Nanobody variants against a glutaredoxin family protein

The target is a glutaredoxin family protein from Pseudomonadota: MSFSTDAPELTLYLRRWCHLCDDLLEQLRPMIAPLGVEVREIDIDEHPEFEASYGEHIPVLCVGERELCRHRLDPRAVQAYLLESRA

The starting nanobody and first template, numbered sequentially along its chain, is: QWQLVESGGGLVQAGGSLRLSCTASGFTVSDYWIGWYRQTAGNEREWVAFILDNGNLVYADSVEGRFTISRDNAKNTVYLQMNSLKPEDTAVYYCAALKFDYDRDEVYQYWGQGTPVTVSS

Structure prediction before any mutation:
Amino acid sequence: MSFSTDAPELTLYLRRWCHLCDDLLEQLRPMIAPLGVEVREIDIDEHPEFEASYGEHIPVLCVGERELCRHRLDPRAVQAYLLESRA
Amino acid sequence: QWQLVESGGGLVQAGGSLRLSCTASGFTVSDYWIGWYRQTAGNEREWVAFILDNGNLVYADSVEGRFTISRDNAKNTVYLQMNSLKPEDTAVYYCAALKFDYDRDEVYQYWGQGTPVTVSS
């Protein structure tokens, strides 16, 4: 069974020049690669409509409107989501 | 202490089969996400197949229906049965494991040394 490629399943709200954002991505990629899951990166400096929601909290990793974690990867929360959504 | 050792690579004609083995020491294979990546010269590693810690099996689209991943917990070994091999399956195959450290909120990758597979036409 293939994984969805029509739209990215995950969204990461971030800024350029953000070490925490880079660290979260590096930790996330090996978890999602074996599942064919894609992450959309949204640079909030290019999208001012997200500043109020995310500006003080980046990086923020979401599935739709649901937040999975912020600042640092939460491997338990992300793994739980990935396994539940594929049960 | 933690080690992954692959075996079973070699030369095979197109349409043939090979079985790769990956034996772990220092950890129990059923506790982690474990499986296979492959790499061709000049390209990044491409995931192939994994067994998740809940037992679910996942395959890349390019190998689904031809490759089967399995686990023998008594031998602490993961296998990749590769059937209907094509020349584009030629690569170095790497066993890989993901270790989740929930106390430190970290994910670690472990890799074997690789086993070359060549599929000739």

Every structure and binding effect described here is computed, and none is measured.

1. Does N54->M/V58->I in the nanobody undermine what the template already does well? Yes, predicted binding weakens. Both positions lie in CDR2, where N54 rests against target L83 and V58 against target L35. The design cannot be placed reliably on the target, so its new contacts are unknown, and this result alone does not single out either change. The template stays.

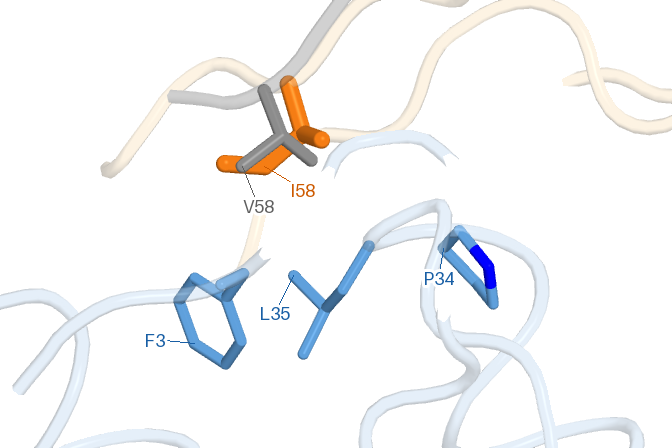
V58->I is shown with target F3, P34 and L35, with the old side chain gray, the new one orange and target residues blue. Here and below, any dashes link polar atoms that lie close in one sampled model; the description keeps to bonds found in a majority of the models.

2. Does L52->Y reduce the binder's affinity for the target? Yes, it sharply reduces the predicted affinity. In the template, L52 of CDR2 touches two helical leucines of the target, L35 and L83. No dependable binding arrangement emerges with tyrosine, whose larger ring and polar hydroxyl may fit this nonpolar spot poorly. Leucine is kept.

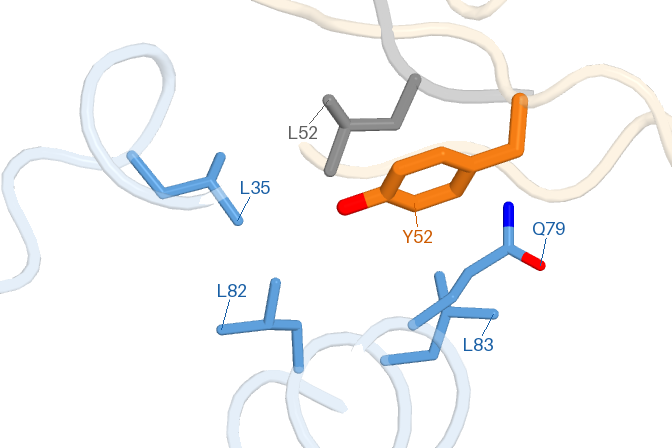
L52->Y is shown with target L35, Q79, L82 and L83.

3. Is V58->I alone positive, negative or null for affinity? Null, most likely, as predicted binding is about the same. Isoleucine meets target L35 just as valine does, and its extra carbon brings no evident benefit, so V58 stays. This suggests that the loss in design 1 comes from N54->M, either alone or through the pairing.

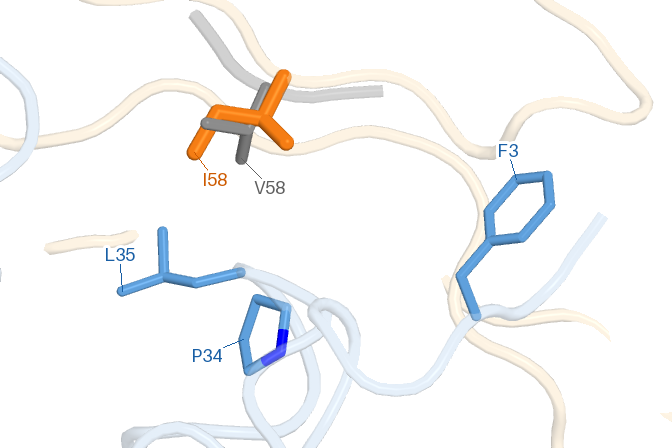
V58->I is shown with target F3, P34 and L35.

4. What happens to binding in the N56->Y design? It is predicted to go up. N56 of CDR2 only grazes R86 in a target loop, whereas tyrosine lies against it, plausibly because a broad ring suits the long arginine side chain. Elsewhere, binder W33 gains contact with target L82, and binder L98 with target M31. This design becomes the template.

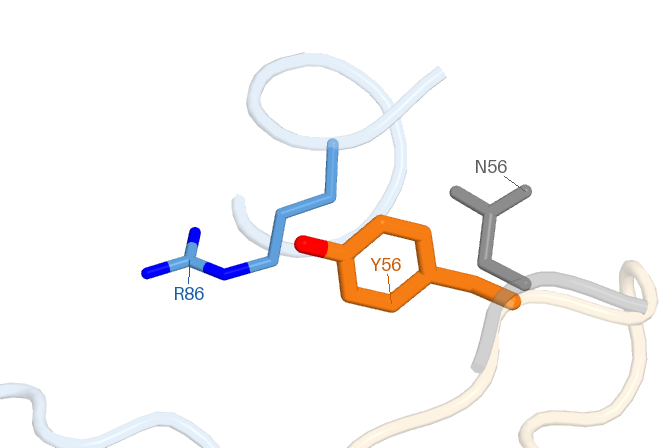
N56->Y is shown with target R86.

5. What is the expected effect of F50->H/Y102->D on affinity? A large decrease. In the template, F50 of CDR2 covers target P34, while Y102 of CDR3 lies along target P75 and R76 and hydrogen bonds to Q79. The design has no trustworthy modelled complex. Putting more polar groups against both prolines could cost nonpolar contact, but the two effects cannot be separated. Neither change is kept.

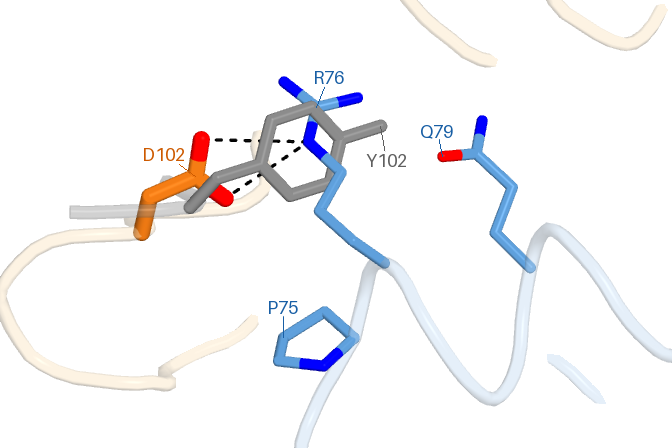
Y102->D is shown with target P75, R76 and Q79.

6. If the L98->I design were made, would it lose grip on the target? Yes, its grip is predicted to loosen greatly. L98 of CDR3 sits against P30 and M31 on a target helix, and with isoleucine the binder's placement becomes uncertain. The two side chains are equal in size, so branching next to the backbone may be the difficulty. L98 remains.

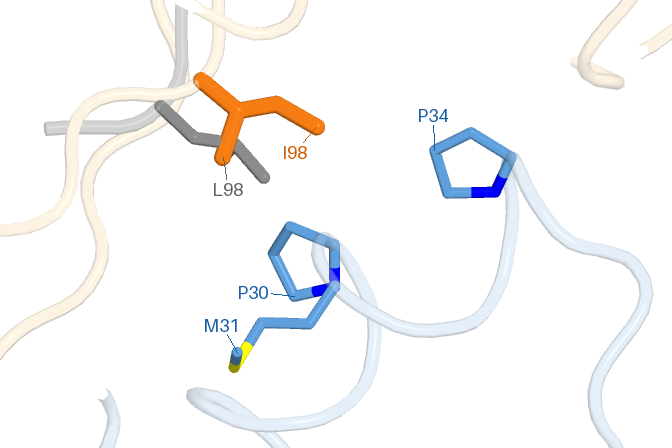
L98->I is shown with target P30, M31 and P34.

7. Does Y56->E/V58->F undercut the template's hold on the target? Yes, the modelled hold is weaker. Glutamate gives up the tyrosine's close contact with target R86 and merely brushes that residue and L83, despite its complementary charge. Phenylalanine keeps the valine's contact with target L35 and also reaches R86. Meanwhile, binder W33 loses target L82 and L83, and binder L52 loses target L35, suggesting that the pair disturbs neighbouring nonpolar contacts. Both changes are dropped.

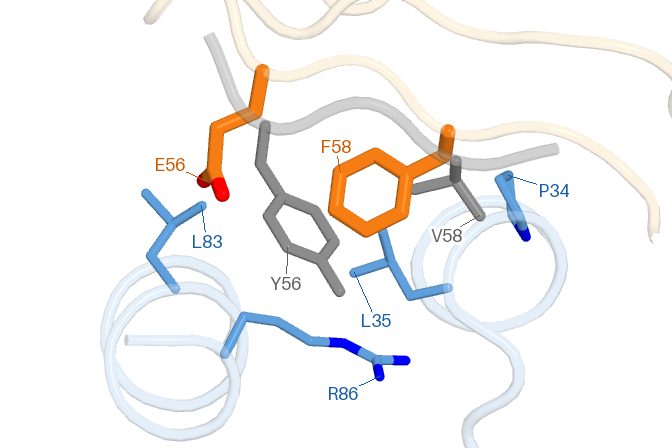
Y56->E/V58->F is shown with target P34, L35, L83 and R86.

8. Does Y102->A/R104->E lower affinity? Yes, computed affinity falls steeply. Alanine removes the CDR3 ring that meets target P75 and R76, along with the hydroxyl available to Q79. Binder R104, which has a backbone hydrogen bond with target R72 in the template, reverses its charge. With no reliable structure for the pair, either change could be responsible, and the template stands.

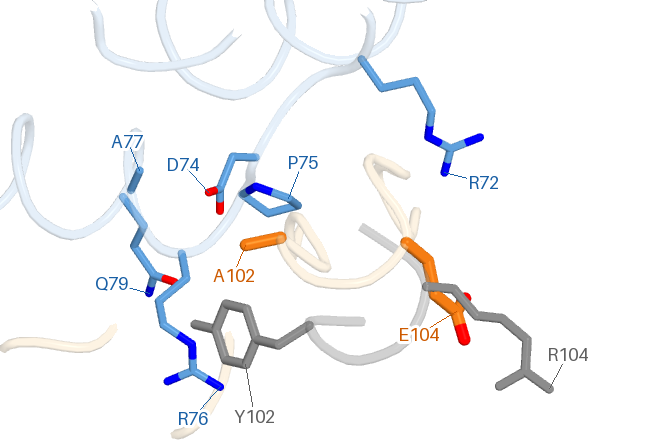
Y102->A/R104->E, laid onto the earlier design's pose, is shown with target R72, D74, P75, R76 and Q79.

9. Does R104->Q count as positive, negative or null for affinity? Most likely null, going by the prediction. The backbone hydrogen bond with target R72 disappears, and glutamine finds no lasting partner. That bond therefore seems dispensable, which points toward Y102->A in design 8, although glutamine does not test a negative charge. R104 is retained.

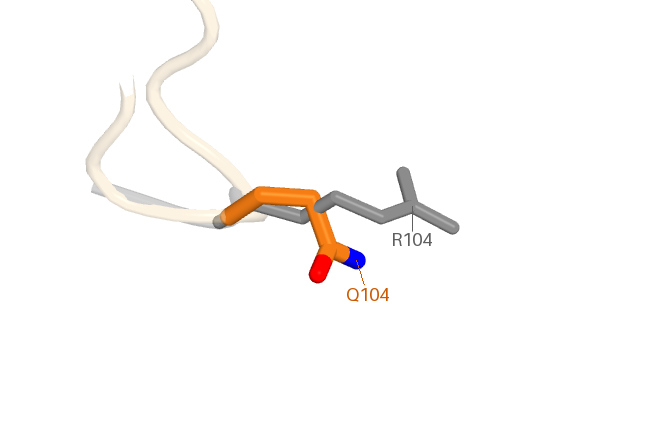
R104->Q is shown with no target residue near enough to be drawn.

10. How does binding respond to E106->Y? It is expected to rise. This CDR3 position trades a salt bridge with R72 in a target loop for contact with Q27 on a target helix. Binder F100 also gains target P75. In return, binder W47 loses its hydrogen bond to the backbone of target A33, and binder L52 and V107 lose target L35 and M31, respectively. Exposed salt bridges often contribute little, so the new ring contacts may outweigh these losses. This design becomes the template.

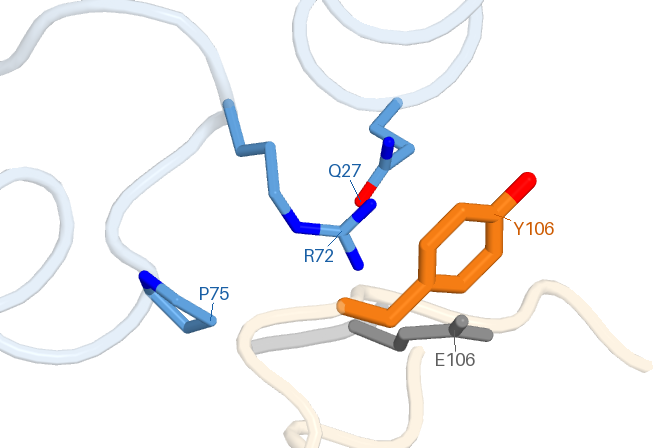
E106->Y is shown with target Q27, R72 and P75.

11. What shift in affinity is expected for Y56->R/Y102->L? A large drop. The template's tyrosines meet target R86 on one side and target P75, R76 and Q79 on the other, while the design settles into no convincing complex. Arginine may repel target R86, and leucine has no side-chain group to hydrogen bond with target Q79, but neither explanation is tested alone. Both tyrosines stay.

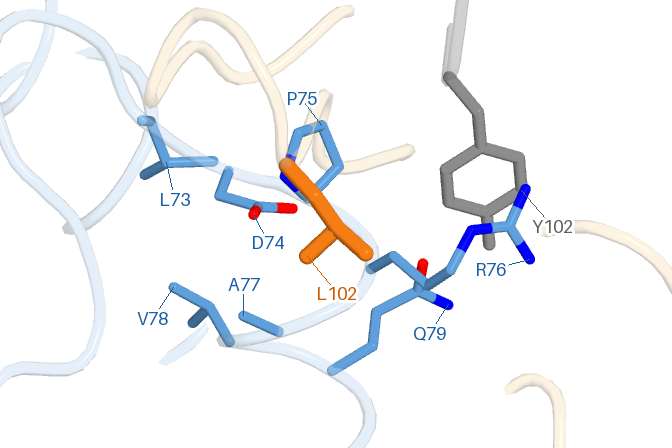
Y102->L, laid onto the earlier design's pose, is shown with target residues including P75, R76 and Q79.

12. Would a binder carrying F100->W lose grip on the target? Yes, its modelled grip is much looser. F100 of CDR3 touches target M31, P75 and Q79, spanning two helical stretches. Tryptophan keeps M31 and Q79 but loses P75, perhaps because the larger ring cannot sit the same way. Binder W47 regains its bond to the backbone of target A33, and binder V58 gains target L35, without making up the loss. F100 is kept.

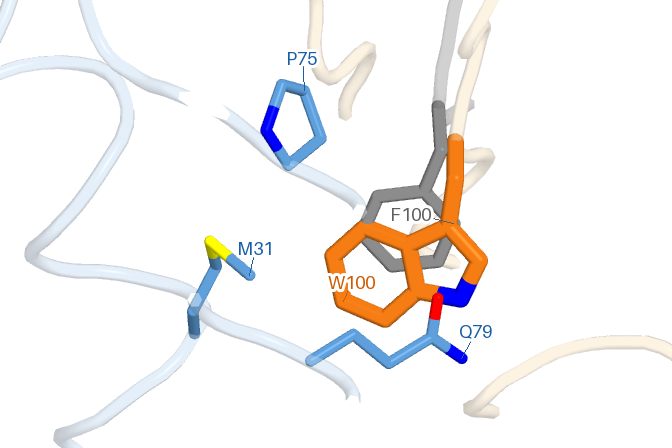
F100->W is shown with target M31, P75 and Q79.

13. Is Y32->L/F50->V positive, negative or null for affinity? Strongly positive, according to the prediction. Position 32 in CDR1 has no persistent target contact with either side chain, and valine at position 50 in CDR2 meets target P34 as phenylalanine does. The contacts do not explain the gain, and neither change can be credited alone. Both enter the template.

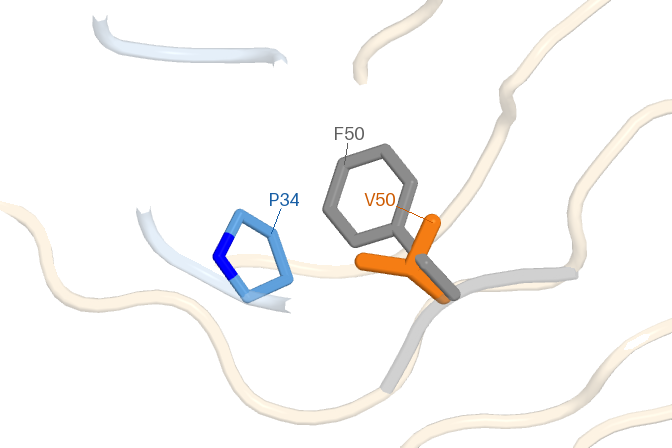
F50->V is shown with target P34.

14. What becomes of binding with L98->M? It is predicted to fall a long way. Methionine touches the same target residues as leucine, P30 and M31, so the contacts leave the loss unexplained. Together with design 6, this suggests that the site depends on leucine's particular shape as well as its nonpolar character. The template keeps L98.

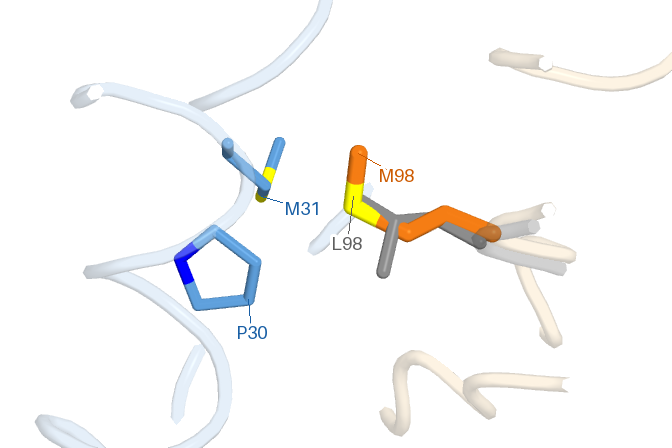
L98->M is shown with target P30 and M31.

15. What is the expected effect of D53->R on affinity? A steep decrease. D53 of CDR2 hydrogen bonds to target Q79, whereas arginine loses that bond and only skims target E26. A short hydrogen-bond acceptor seems to suit the glutamine, and a glancing approach to an opposite charge is apparently no substitute. D53 stays.

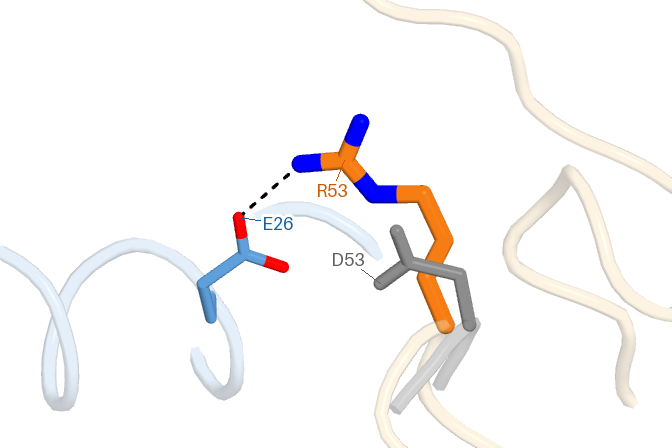
D53->R is shown with target E26, with the old binder laid onto the new pose.

16. If the W33->V design were made, would its grip slacken? Yes, severely so in the prediction. W33 of CDR1 spreads across target M31, L35, Q79, L82 and L83, while valine scarcely reaches Q79. Binder N54 also loses a hydrogen bond to the backbone of target R86, and binder Y56 loses its contact with that arginine. The large indole ring probably both covers this mostly nonpolar patch and helps position CDR2. W33 is retained.

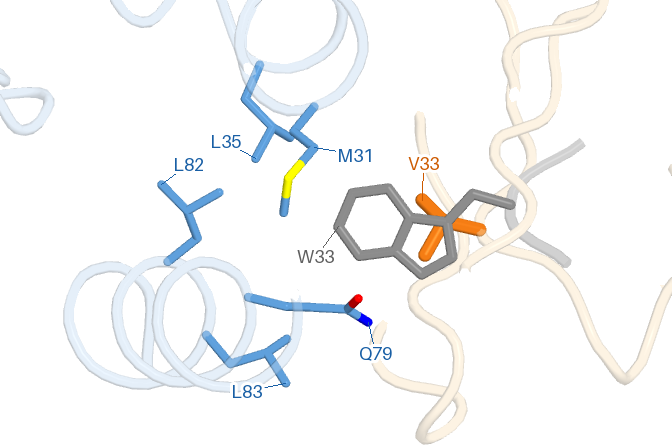
W33->V is shown with target M31, L35, Q79, L82 and L83.

17. Does W33->S/Y106->L undermine what the template does well? Yes, predicted binding is far weaker. The changes remove the tryptophan spanning the target's helices and the tyrosine beside target Q27, and no clear binding mode remains. Given design 16, a small polar serine at position 33 could be enough to explain the loss, but the leucine's share is unknown. Neither is carried forward.

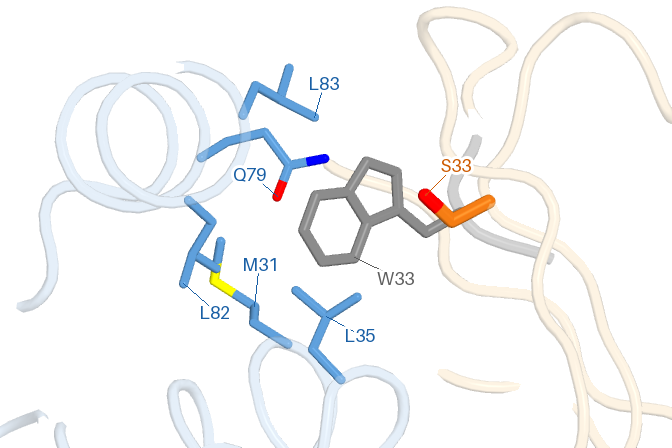
W33->S is shown with target M31, L35, Q79, L82 and L83.

18. Does Y56->D/V107->I reduce affinity? Yes, it reduces the computed affinity. Aspartate replaces the ring contact at target R86 with a salt bridge. In CDR3, isoleucine keeps the valine's backbone hydrogen bond with target Q27 and its contacts with Q27 and P75, and adds target M31 and L73. However, binder W33 loses target Q79, binder L52 loses target L83, and binder N54 loses its bond to the backbone of target R86. These losses may outweigh the additions, though neither change is isolated. The template stands.

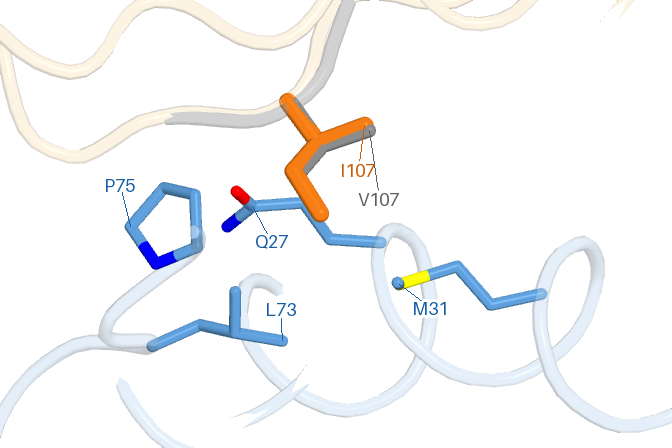
V107->I is shown with target Q27, M31, L73 and P75.

The best design overall is design 13, which carries Y32->L/F50->V/N56->Y/E106->Y, has a confidently modelled interface and is predicted to bind far better than the start: QWQLVESGGGLVQAGGSLRLSCTASGFTVSDLWIGWYRQTAGNEREWVAVILDNGYLVYADSVEGRFTISRDNAKNTVYLQMNSLKPEDTAVYYCAALKFDYDRDYVYQYWGQGTPVTVSS

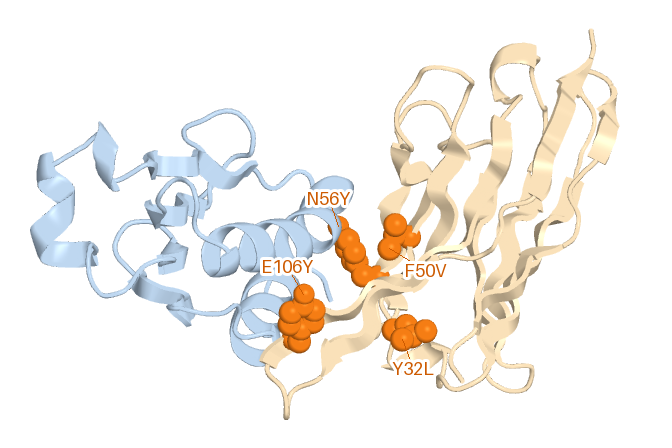
The whole final complex is shown with the target pale blue, the binder pale orange and side chains that differ from the start as orange spheres.

The predictions favor a binder that covers the target's largely nonpolar helical surface with closely fitting side chains. Binder W33 supplies a large ring across target M31, L35, L82 and L83. Leucine is favored at binder position 98, against target P30 and M31, and at position 52, against target L83, while phenylalanine suits position 100, between target M31 and P75. Target Q79 takes hydrogen bonds from binder D53 and Y102, although the evidence for Y102 comes only from paired changes.

Around this core, the predictions favor tyrosines at binder positions 56 and 106, beside target R86 and Q27 respectively, and binder L32 and V50 as a pair. The binder tolerates isoleucine at 58 and glutamine at 104 without a predicted gain. The results argue against shrinking its W33, enlarging L52 or F100, reshaping L98 or putting arginine in place of D53. Every design with a charged residue at binder position 56 also fares worse, always alongside a second change, so a new salt bridge or an added contact is not enough reason to expect tighter binding.